# Fitting an antibody to the cysteine-rich loops of CCR4-NOT subunit 4

How could an antibody grip a surface made mostly of loops, where exposed backbone and small nonpolar side chains lie between charged residues? That was the problem posed by this site on CCR4-NOT transcription complex subunit 4, from flowering plants.

Target sequence: MSDEGEKTCPLCAEEMDLTDQQLKPCKCGYEICVWCWHHIMEMAEKDETEGKCPACRCAYDKDRIVGMAANCERLSSSPRSCSP

Starting antibody Fv: VH: QVQLQQSDAELVKPGASVKISCKASGYNFTFFTVHWAKQKPEQGLEWIGYINPDKGKAKYNEKFKGKATLTADKSSSTAYMQLNSLTSEDSAVYFCKRSAIDHWGQGTTLTVSS VL: DIQMTQSPASLSVSVGETVTITCRASENINGFLAWYQQKQGKSPQLLVYAASNLEDGVPSRFSGSGSGTQYSLKINSLQSEDFGSYYCQHDSSVILTFGGGTRLEIK

This is the structural model for those sequences.
Amino acid sequence: MSDEGEKTCPLCAEEMDLTDQQLKPCKCGYEICVWCWHHIMEMAEKDETEGKCPACRCAYDKDRIVGMAANCERLSSSPRSCSP
Amino acid sequence: QVQLQQSDAELVKPGASVKISCKASGYNFTFFTVHWAKQKPEQGLEWIGYINPDKGKAKYNEKFKGKATLTADKSSSTAYMQLNSLTSEDSAVYFCKRSAIDHWGQGTTLTVSS
Amino acid sequence: DIQMTQSPASLSVSVGETVTITCRASENINGFLAWYQQKQGKSPQLLVYAASNLEDGVPSRFSGSGSGTQYSLKINSLQSEDFGSYYCQHDSSVILTFGGGTRLEIK
Repeated sequence: MSDEGEKTCPLCAEEMDLTDQQLKPCKCGYEICVWCWHHIMEMAEKDETEGKCPACRCAYDKDRIVGMAANCERLSSSPRSCSP
Repeated sequence: QVQLQQSDAELVKPGASVKISCKASGYNFTFFTVHWAKQKPEQGLEWIGYINPDKGKAKYNEKFKGKATLTADKSSSTAYMQLNSLTSEDSAVYFCKRSAIDHWGQGTTLTVSS
Repeated sequence: DIQMTQSPASLSVSVGETVTITCRASENINGFLAWYQQKQGKSPQLLVYAASNLEDGVPSRFSGSGSGTQYSLKINSLQSEDFGSYYCQHDSSVILTFGGGTRLEIK
């Protein structure tokens, strides 16, 4: 049994690997796995709406998130409120 | 419109088992865990555990291991909680709730009476 | 597990007064905290999400604040319909934890 805490997605409860943990798709800092994020964005696209963070309801910035999946170093500042 | 519709109130005898249902609609049932909570009269909320409906994987609060069994049926978009070996201490209102995105069922009242 | 300590456990106040309910987390929860109101015999109803965002339809006399481990729900100019129980909940993990609750009674 490991002493280290397991990181799990708060939506689906699956283990989050390093890529998942570095995704950080919302500036509020709420972490979800890549799978759940893709699902949210797919449903929003089908509904012709914006995909939104389940914690703060800010719309995801699709362009920022695609860049961050390629380069996880860009998540360092996140205000706690949405701003249109 | 996310909705969680729970089964009706139950009146059962001590030692019996009961199975409470939570039918989900308005979202993709398999992408979100379903949580369960217990509330005894005039008391706070106690987390029981969750079920991941996609893989059927459940996790339990230590206090409820052996008491509660969580399952889910993907084809009917319904989560279930079975409570075993009922005693008067199990009399409470039980709620289901979807993960992180805040949607609650209406509650199911369980009364265990001899 | 993250423990949520909510205070006070009960509060008796008059209509028109201002009340503050607090919630302390055992570790940093980064603002991922919700406040619920629960009326007798009903399920909890969301008031505030992500510490400070007001749910649609909730009167502006309610407000949430806080960060890190310290959070507050404030009710300005209390109304008679505000009687009930209030709970905080941490929601940044798969294990949900609730504050012990605050019973708000109208004096």

All structures and outcomes here were computed, and none was tested in the laboratory. H: and L: mark the antibody's heavy and light chains, each numbered sequentially, and unprefixed residues belong to the target. Each round was compared with the working design, the best one so far.

## Round 1: H:I101L

We began in CDR-H3, where H:I101 grazed P54. With leucine there, predicted binding was essentially unchanged. The new side chain rested on A55, apparently an even trade between similar nonpolar residues, and the starting design stayed.

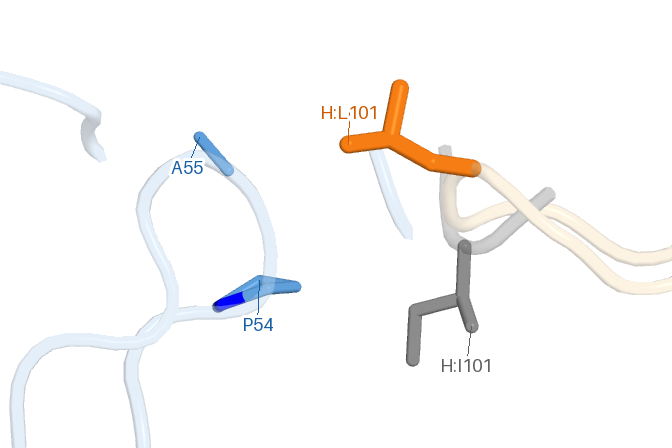
H:I101L beside P54 and A55, with the old side chain gray, the new one orange and target residues blue. Throughout, dashed lines are the polar contacts of just the one model drawn; the discussion ignores those that don't recur across predictions.

## Round 2: H:Y50K

In CDR-H2, H:Y50 lay against A13. Lysine sharply reduced predicted binding, and the complex could no longer be placed with confidence. A flexible, charged chain was probably a poor substitute for a broad ring over alanine's methyl group.

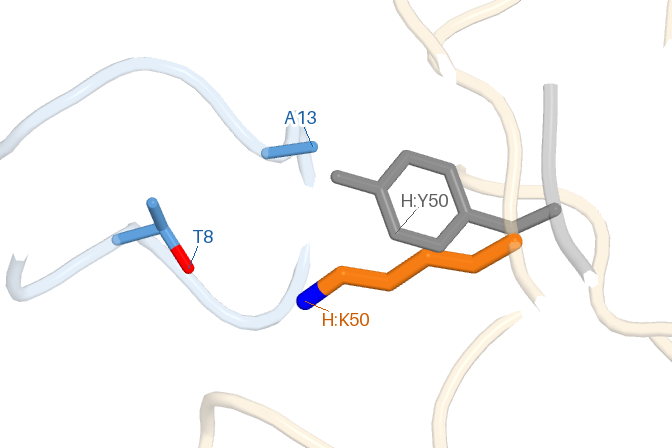
H:Y50K with T8 and A13.

## Round 3: H:D54R/L:N30K/L:F32L

Neither H:D54 in CDR-H2 nor L:N30 in CDR-L1 had a steady contact, while L:F32 covered C28, G29, Y30 and A55. Predicted binding improved, and this became the working design.

H:R54 formed a salt bridge with E14 and leaned on W35. L:K30 brushed C28, L:L32 kept only Y30, and L:D91 traded its backbone hydrogen bond to Y30 for packing. Swapping a negative charge for a positive one near E14 was an appealing explanation, but the three mutations arrived together.

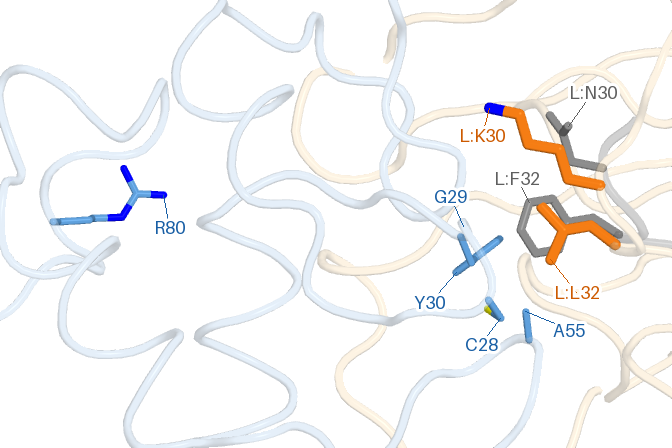
L:F32L/L:N30K with C28, G29, Y30 and A55.

## Round 4: H:S99E

H:S99, in CDR-H3, touched L11 and hydrogen-bonded to its backbone. Glutamate brought a steep reduction in predicted binding. It still touched L11, but the hydrogen bond vanished, as did the contacts of H:N28 with H39 and L:D91 with Y30. A larger, charged group likely fitted badly against leucine.

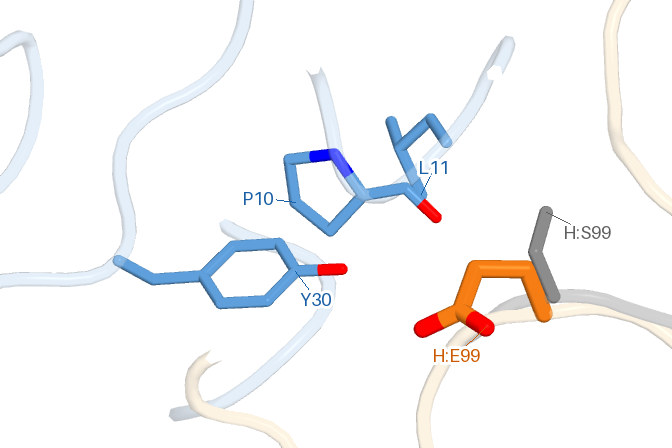
H:S99E with P10, L11 and Y30.

## Round 5: H:F32Y/H:R54K/H:S99A

H:F32, in CDR-H1, shared L11 with H:S99, while H:R54 reached E14 and W35. Together these mutations left predicted binding about where it was, and none was kept. Tyrosine and alanine both met L11, though the serine's hydrogen bond was gone, and lysine found no steady partner. Opposing effects could have cancelled.

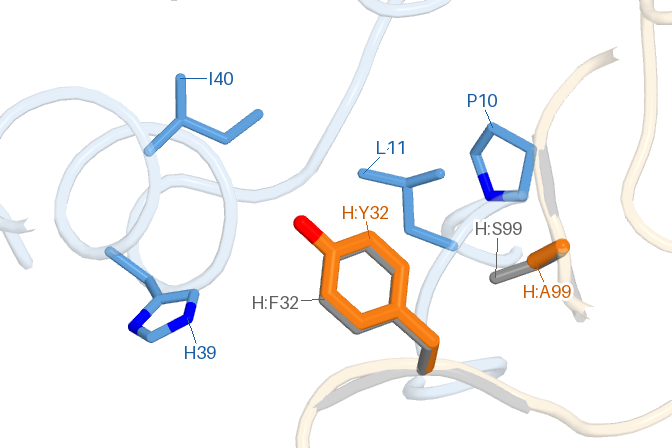
H:F32Y/H:S99A with P10, L11, H39 and I40.

## Round 6: H:S99A

Here the serine that bonded to the L11 backbone was changed alone. Predicted binding was practically unchanged, and serine stayed. Alanine kept the packing without the hydrogen bond, suggesting that glutamate's trouble had been its size or charge.

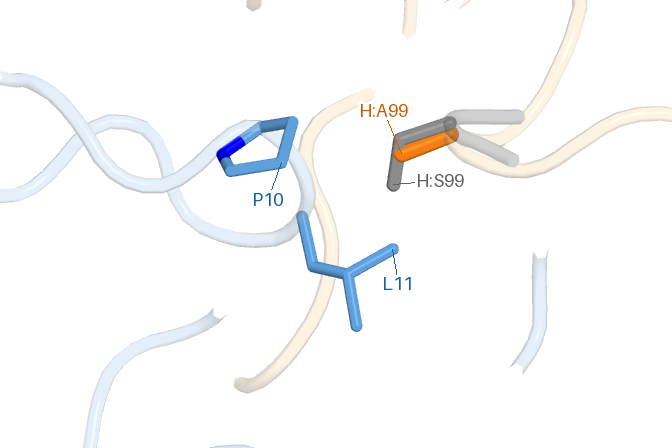
H:S99A with P10 and L11.

## Round 7: H:Y50V/H:R54L/L:S93A

These positions touched A13, the E14 and W35 pair, and, faintly from CDR-L3, P10. Predicted binding was greatly reduced. Valine lost A13, leucine kept W35 without the salt bridge, and alanine still skimmed P10. Contacts with H39, Y30 and P10 also dropped away elsewhere. Either heavy-chain mutation could plausibly have been responsible.

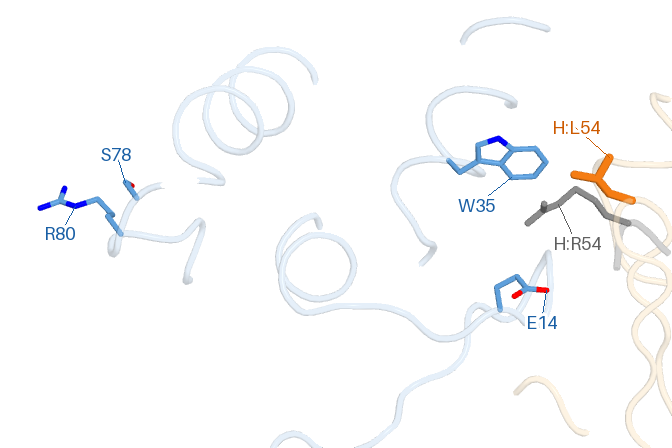
H:R54L with E14 and W35.

## Round 8: L:K30L/L:L32M/L:Y49H

L:K30 brushed C28, L:L32 met Y30, and the framework residue L:Y49 lay across C56 and R57. The combination reduced predicted binding severely. With no reliable pose, there were no new contacts to interpret. Losing tyrosine's broad face may have mattered, but it was not tested separately.

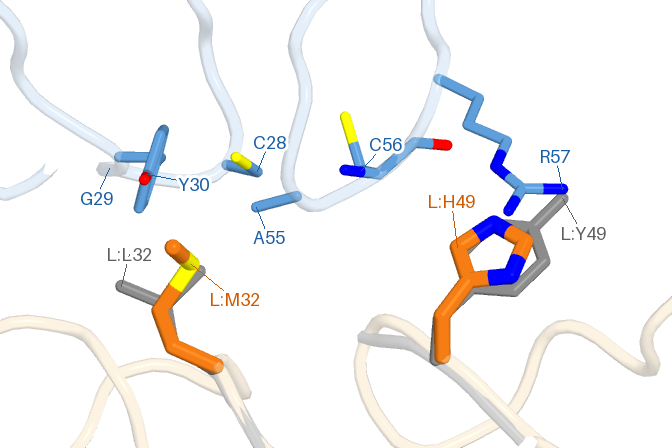
L:Y49H/L:L32M overlaid on the working design's pose, with Y30, C56 and R57.

## Round 9: L:A50D/L:D91H/L:S92A

L:A50 in CDR-L2 sat against C56. In CDR-L3, L:D91 touched Y30 and L:S92 had no steady partner. Predicted binding was reduced.

Yet aspartate kept C56 and added a salt bridge to R80, histidine kept Y30, alanine stayed free, and H:I101 gained A55. The contacts did not explain the loss, though stripping water from a charge beside C56 might have been costly.

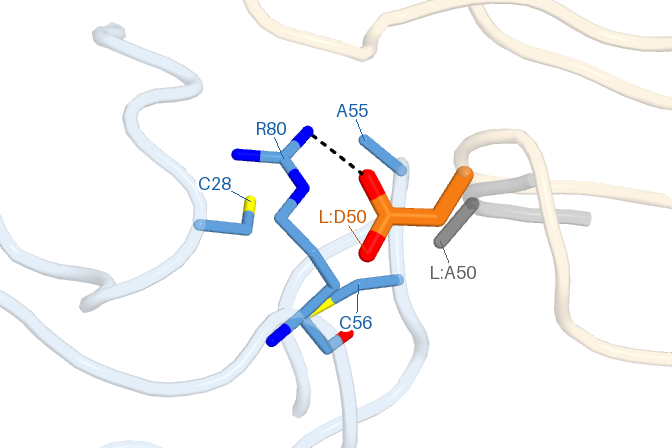
L:A50D with C56 and R80.

## Round 10: H:N28S/H:N52R/H:I101W

H:N28 in CDR-H1 rested on H39, and H:I101 grazed P54, A55 and R57. H:N52 in CDR-H2 hydrogen-bonded to E14 and the C12 backbone. The result was reduced predicted binding.

Serine gained a hydrogen bond to H39, tryptophan one to the A55 backbone, and arginine one to the A13 backbone. H:F31 also picked up C36, while L:D91 lost Y30. Perhaps these gains could not replace the two bonds made by asparagine's compact amide.

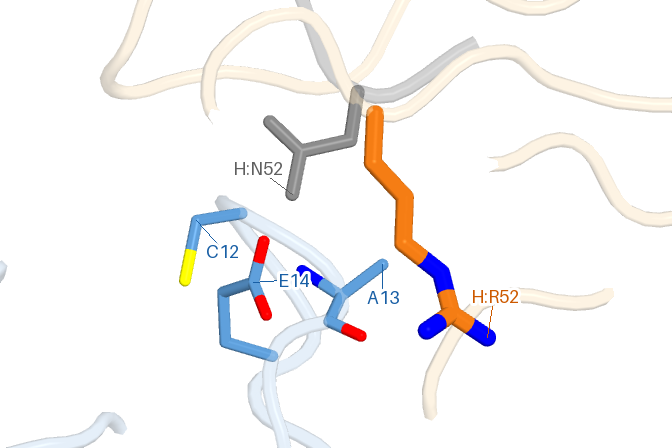
H:N52R with C12, A13 and E14.

## Round 11: H:F32Y

The phenylalanine against L11 now changed by itself. Predicted binding improved, and tyrosine entered the working design. The ring still lay on L11, and L:D91 lost its packing on Y30, so no new contact accounted for the gain. In hindsight, with H:S99A neutral alone, H:R54K may have masked this benefit in round 5.

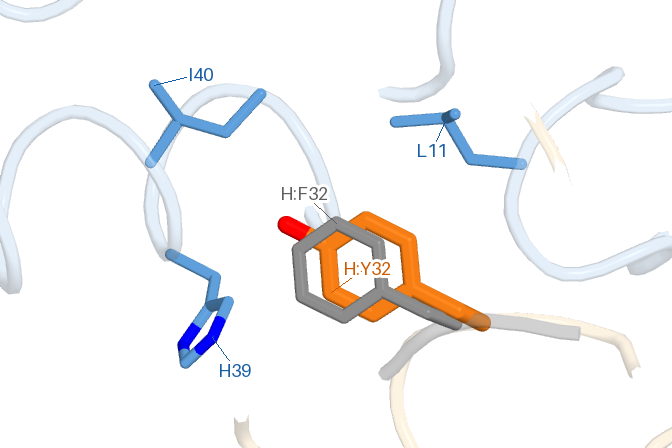
H:F32Y with L11, H39 and I40.

## Round 12: H:Y50L/H:N52I/H:D102W

H:Y50 covered A13, H:N52 bonded to C12 and E14, and H:D102 in CDR-H3 had no steady contact. This set cut predicted binding drastically.

Leucine and isoleucine both reached A13, and tryptophan skimmed P54, A55 and R57. Contacts also appeared between H:R54 and W35, H:K59 and the A13 backbone, and H:A100 and L11. Still, nonpolar packing probably could not make up for the lost ring and amide hydrogen bonds.

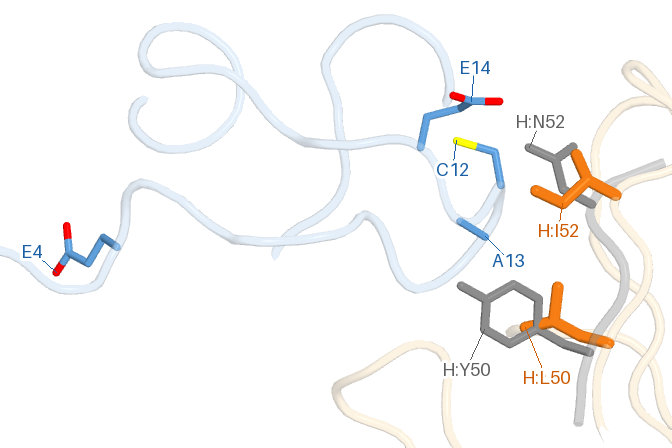
H:N52I/H:Y50L with C12, A13 and E14.

## Round 13: L:K30A

L:K30 made only glancing contact with C28. Trimming it to alanine made no real difference to predicted binding, so lysine remained. Alanine grazed C28 too, which suggested that this lysine had contributed little in round 3.

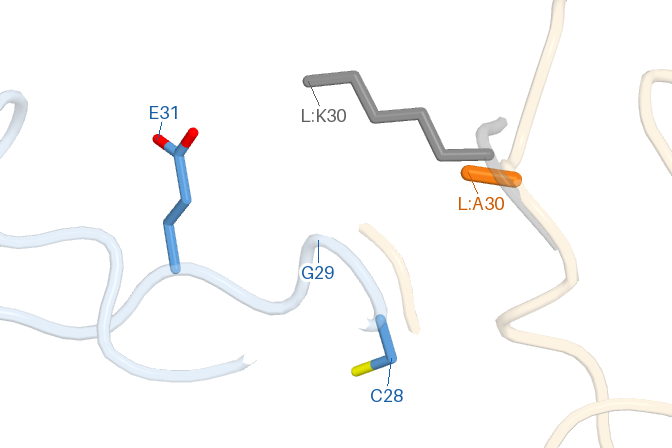
L:K30A with C28, G29 and E31.

## Round 14: H:A100F

H:A100, in CDR-H3, lightly touched L11, Y30 and P54. Phenylalanine reduced predicted binding by a wide margin. Its ring pressed on L11 and P54, the pose shifted, and H:R54 settled against W35. What looked like a pocket to fill was probably too tight for a ring.

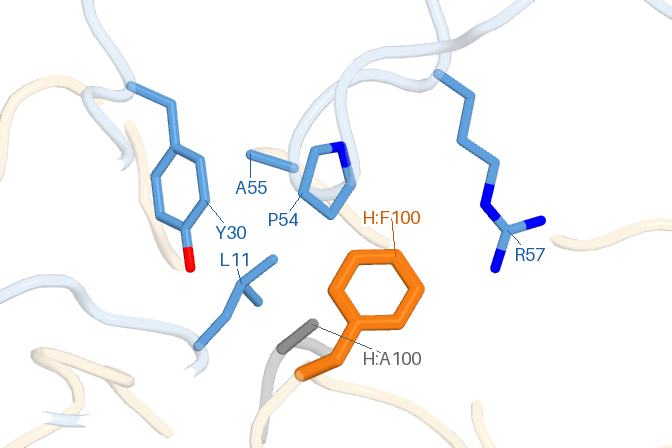
H:A100F with L11, Y30 and P54.

## Round 15: H:N28D/H:R54G/L:D91E

H:N28 met H39, H:R54 paired with E14, and L:D91 skimmed Y30 and A55. Predicted binding was reduced, and the working design stood. Aspartate kept H39 and glutamate brushed P10 and Y30, while glycine gave up the salt bridge. That was a likely cost, though not an isolated one.

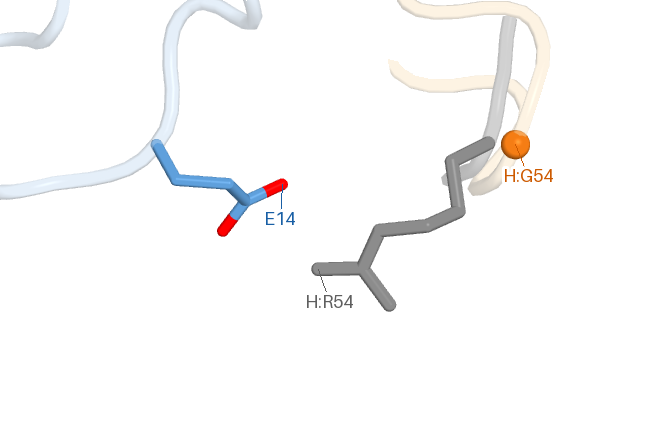
H:R54G with E14.

## The resulting design: H:F32Y/H:D54R/L:N30K/L:F32L

The best design came from round 11. Its predicted binding was improved over the start, and its interface was modelled with moderate confidence.

Final sequence: VH: QVQLQQSDAELVKPGASVKISCKASGYNFTFYTVHWAKQKPEQGLEWIGYINPRKGKAKYNEKFKGKATLTADKSSSTAYMQLNSLTSEDSAVYFCKRSAIDHWGQGTTLTVSS VL: DIQMTQSPASLSVSVGETVTITCRASENIKGLLAWYQQKQGKSPQLLVYAASNLEDGVPSRFSGSGSGTQYSLKINSLQSEDFGSYYCQHDSSVILTFGGGTRLEIK

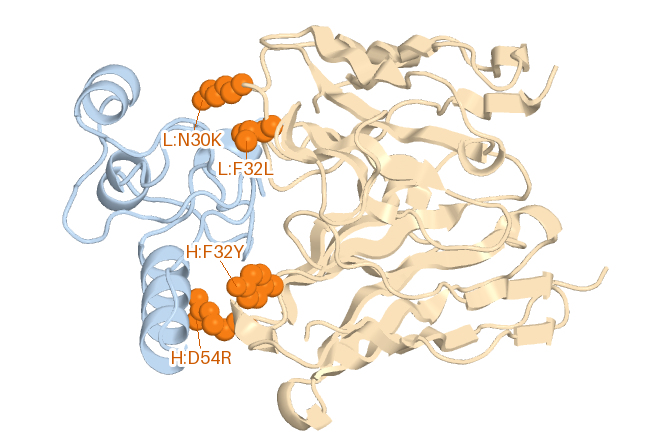
The whole final complex, with the target pale blue, the antibody pale orange and side chains that differ from the start as orange spheres.

## What the predictions favored

The interface centered on the target loop from L11 to E14. H:T33 hydrogen-bonded to the L11 backbone and packed on C12 and A13. Around it, the predictions favored tyrosine at H:32 against L11, tyrosine at H:50 over A13, and asparagine at H:52 bonding to C12 and E14, although H:N52 was only replaced in combinations.

Positive charges suited the acidic edge, with H:R54 and H:K55 pairing with E14, and H:K59 with E4. At H:54, lysine did not reproduce arginine's salt bridge. H:N28 and H:F31 covered the helix at H39. On the light chain, L:L32 met Y30, L:Y49 and L:A50 covered C56, L:E55 paired with R57, and L:V94 lay on T8, P10 and A13. These supporting contacts were mostly not tested singly.

Near L11 the predictions favored small residues in CDR-H3: serine or alanine at H:99, and alanine at H:100. They argued against glutamate at H:99, a bulky ring at H:100, and giving up H:Y50, while H:101 and L:30 tolerated the single changes tried. Extra contacts alone were a poor guide, since several variants gained them and still lost predicted binding.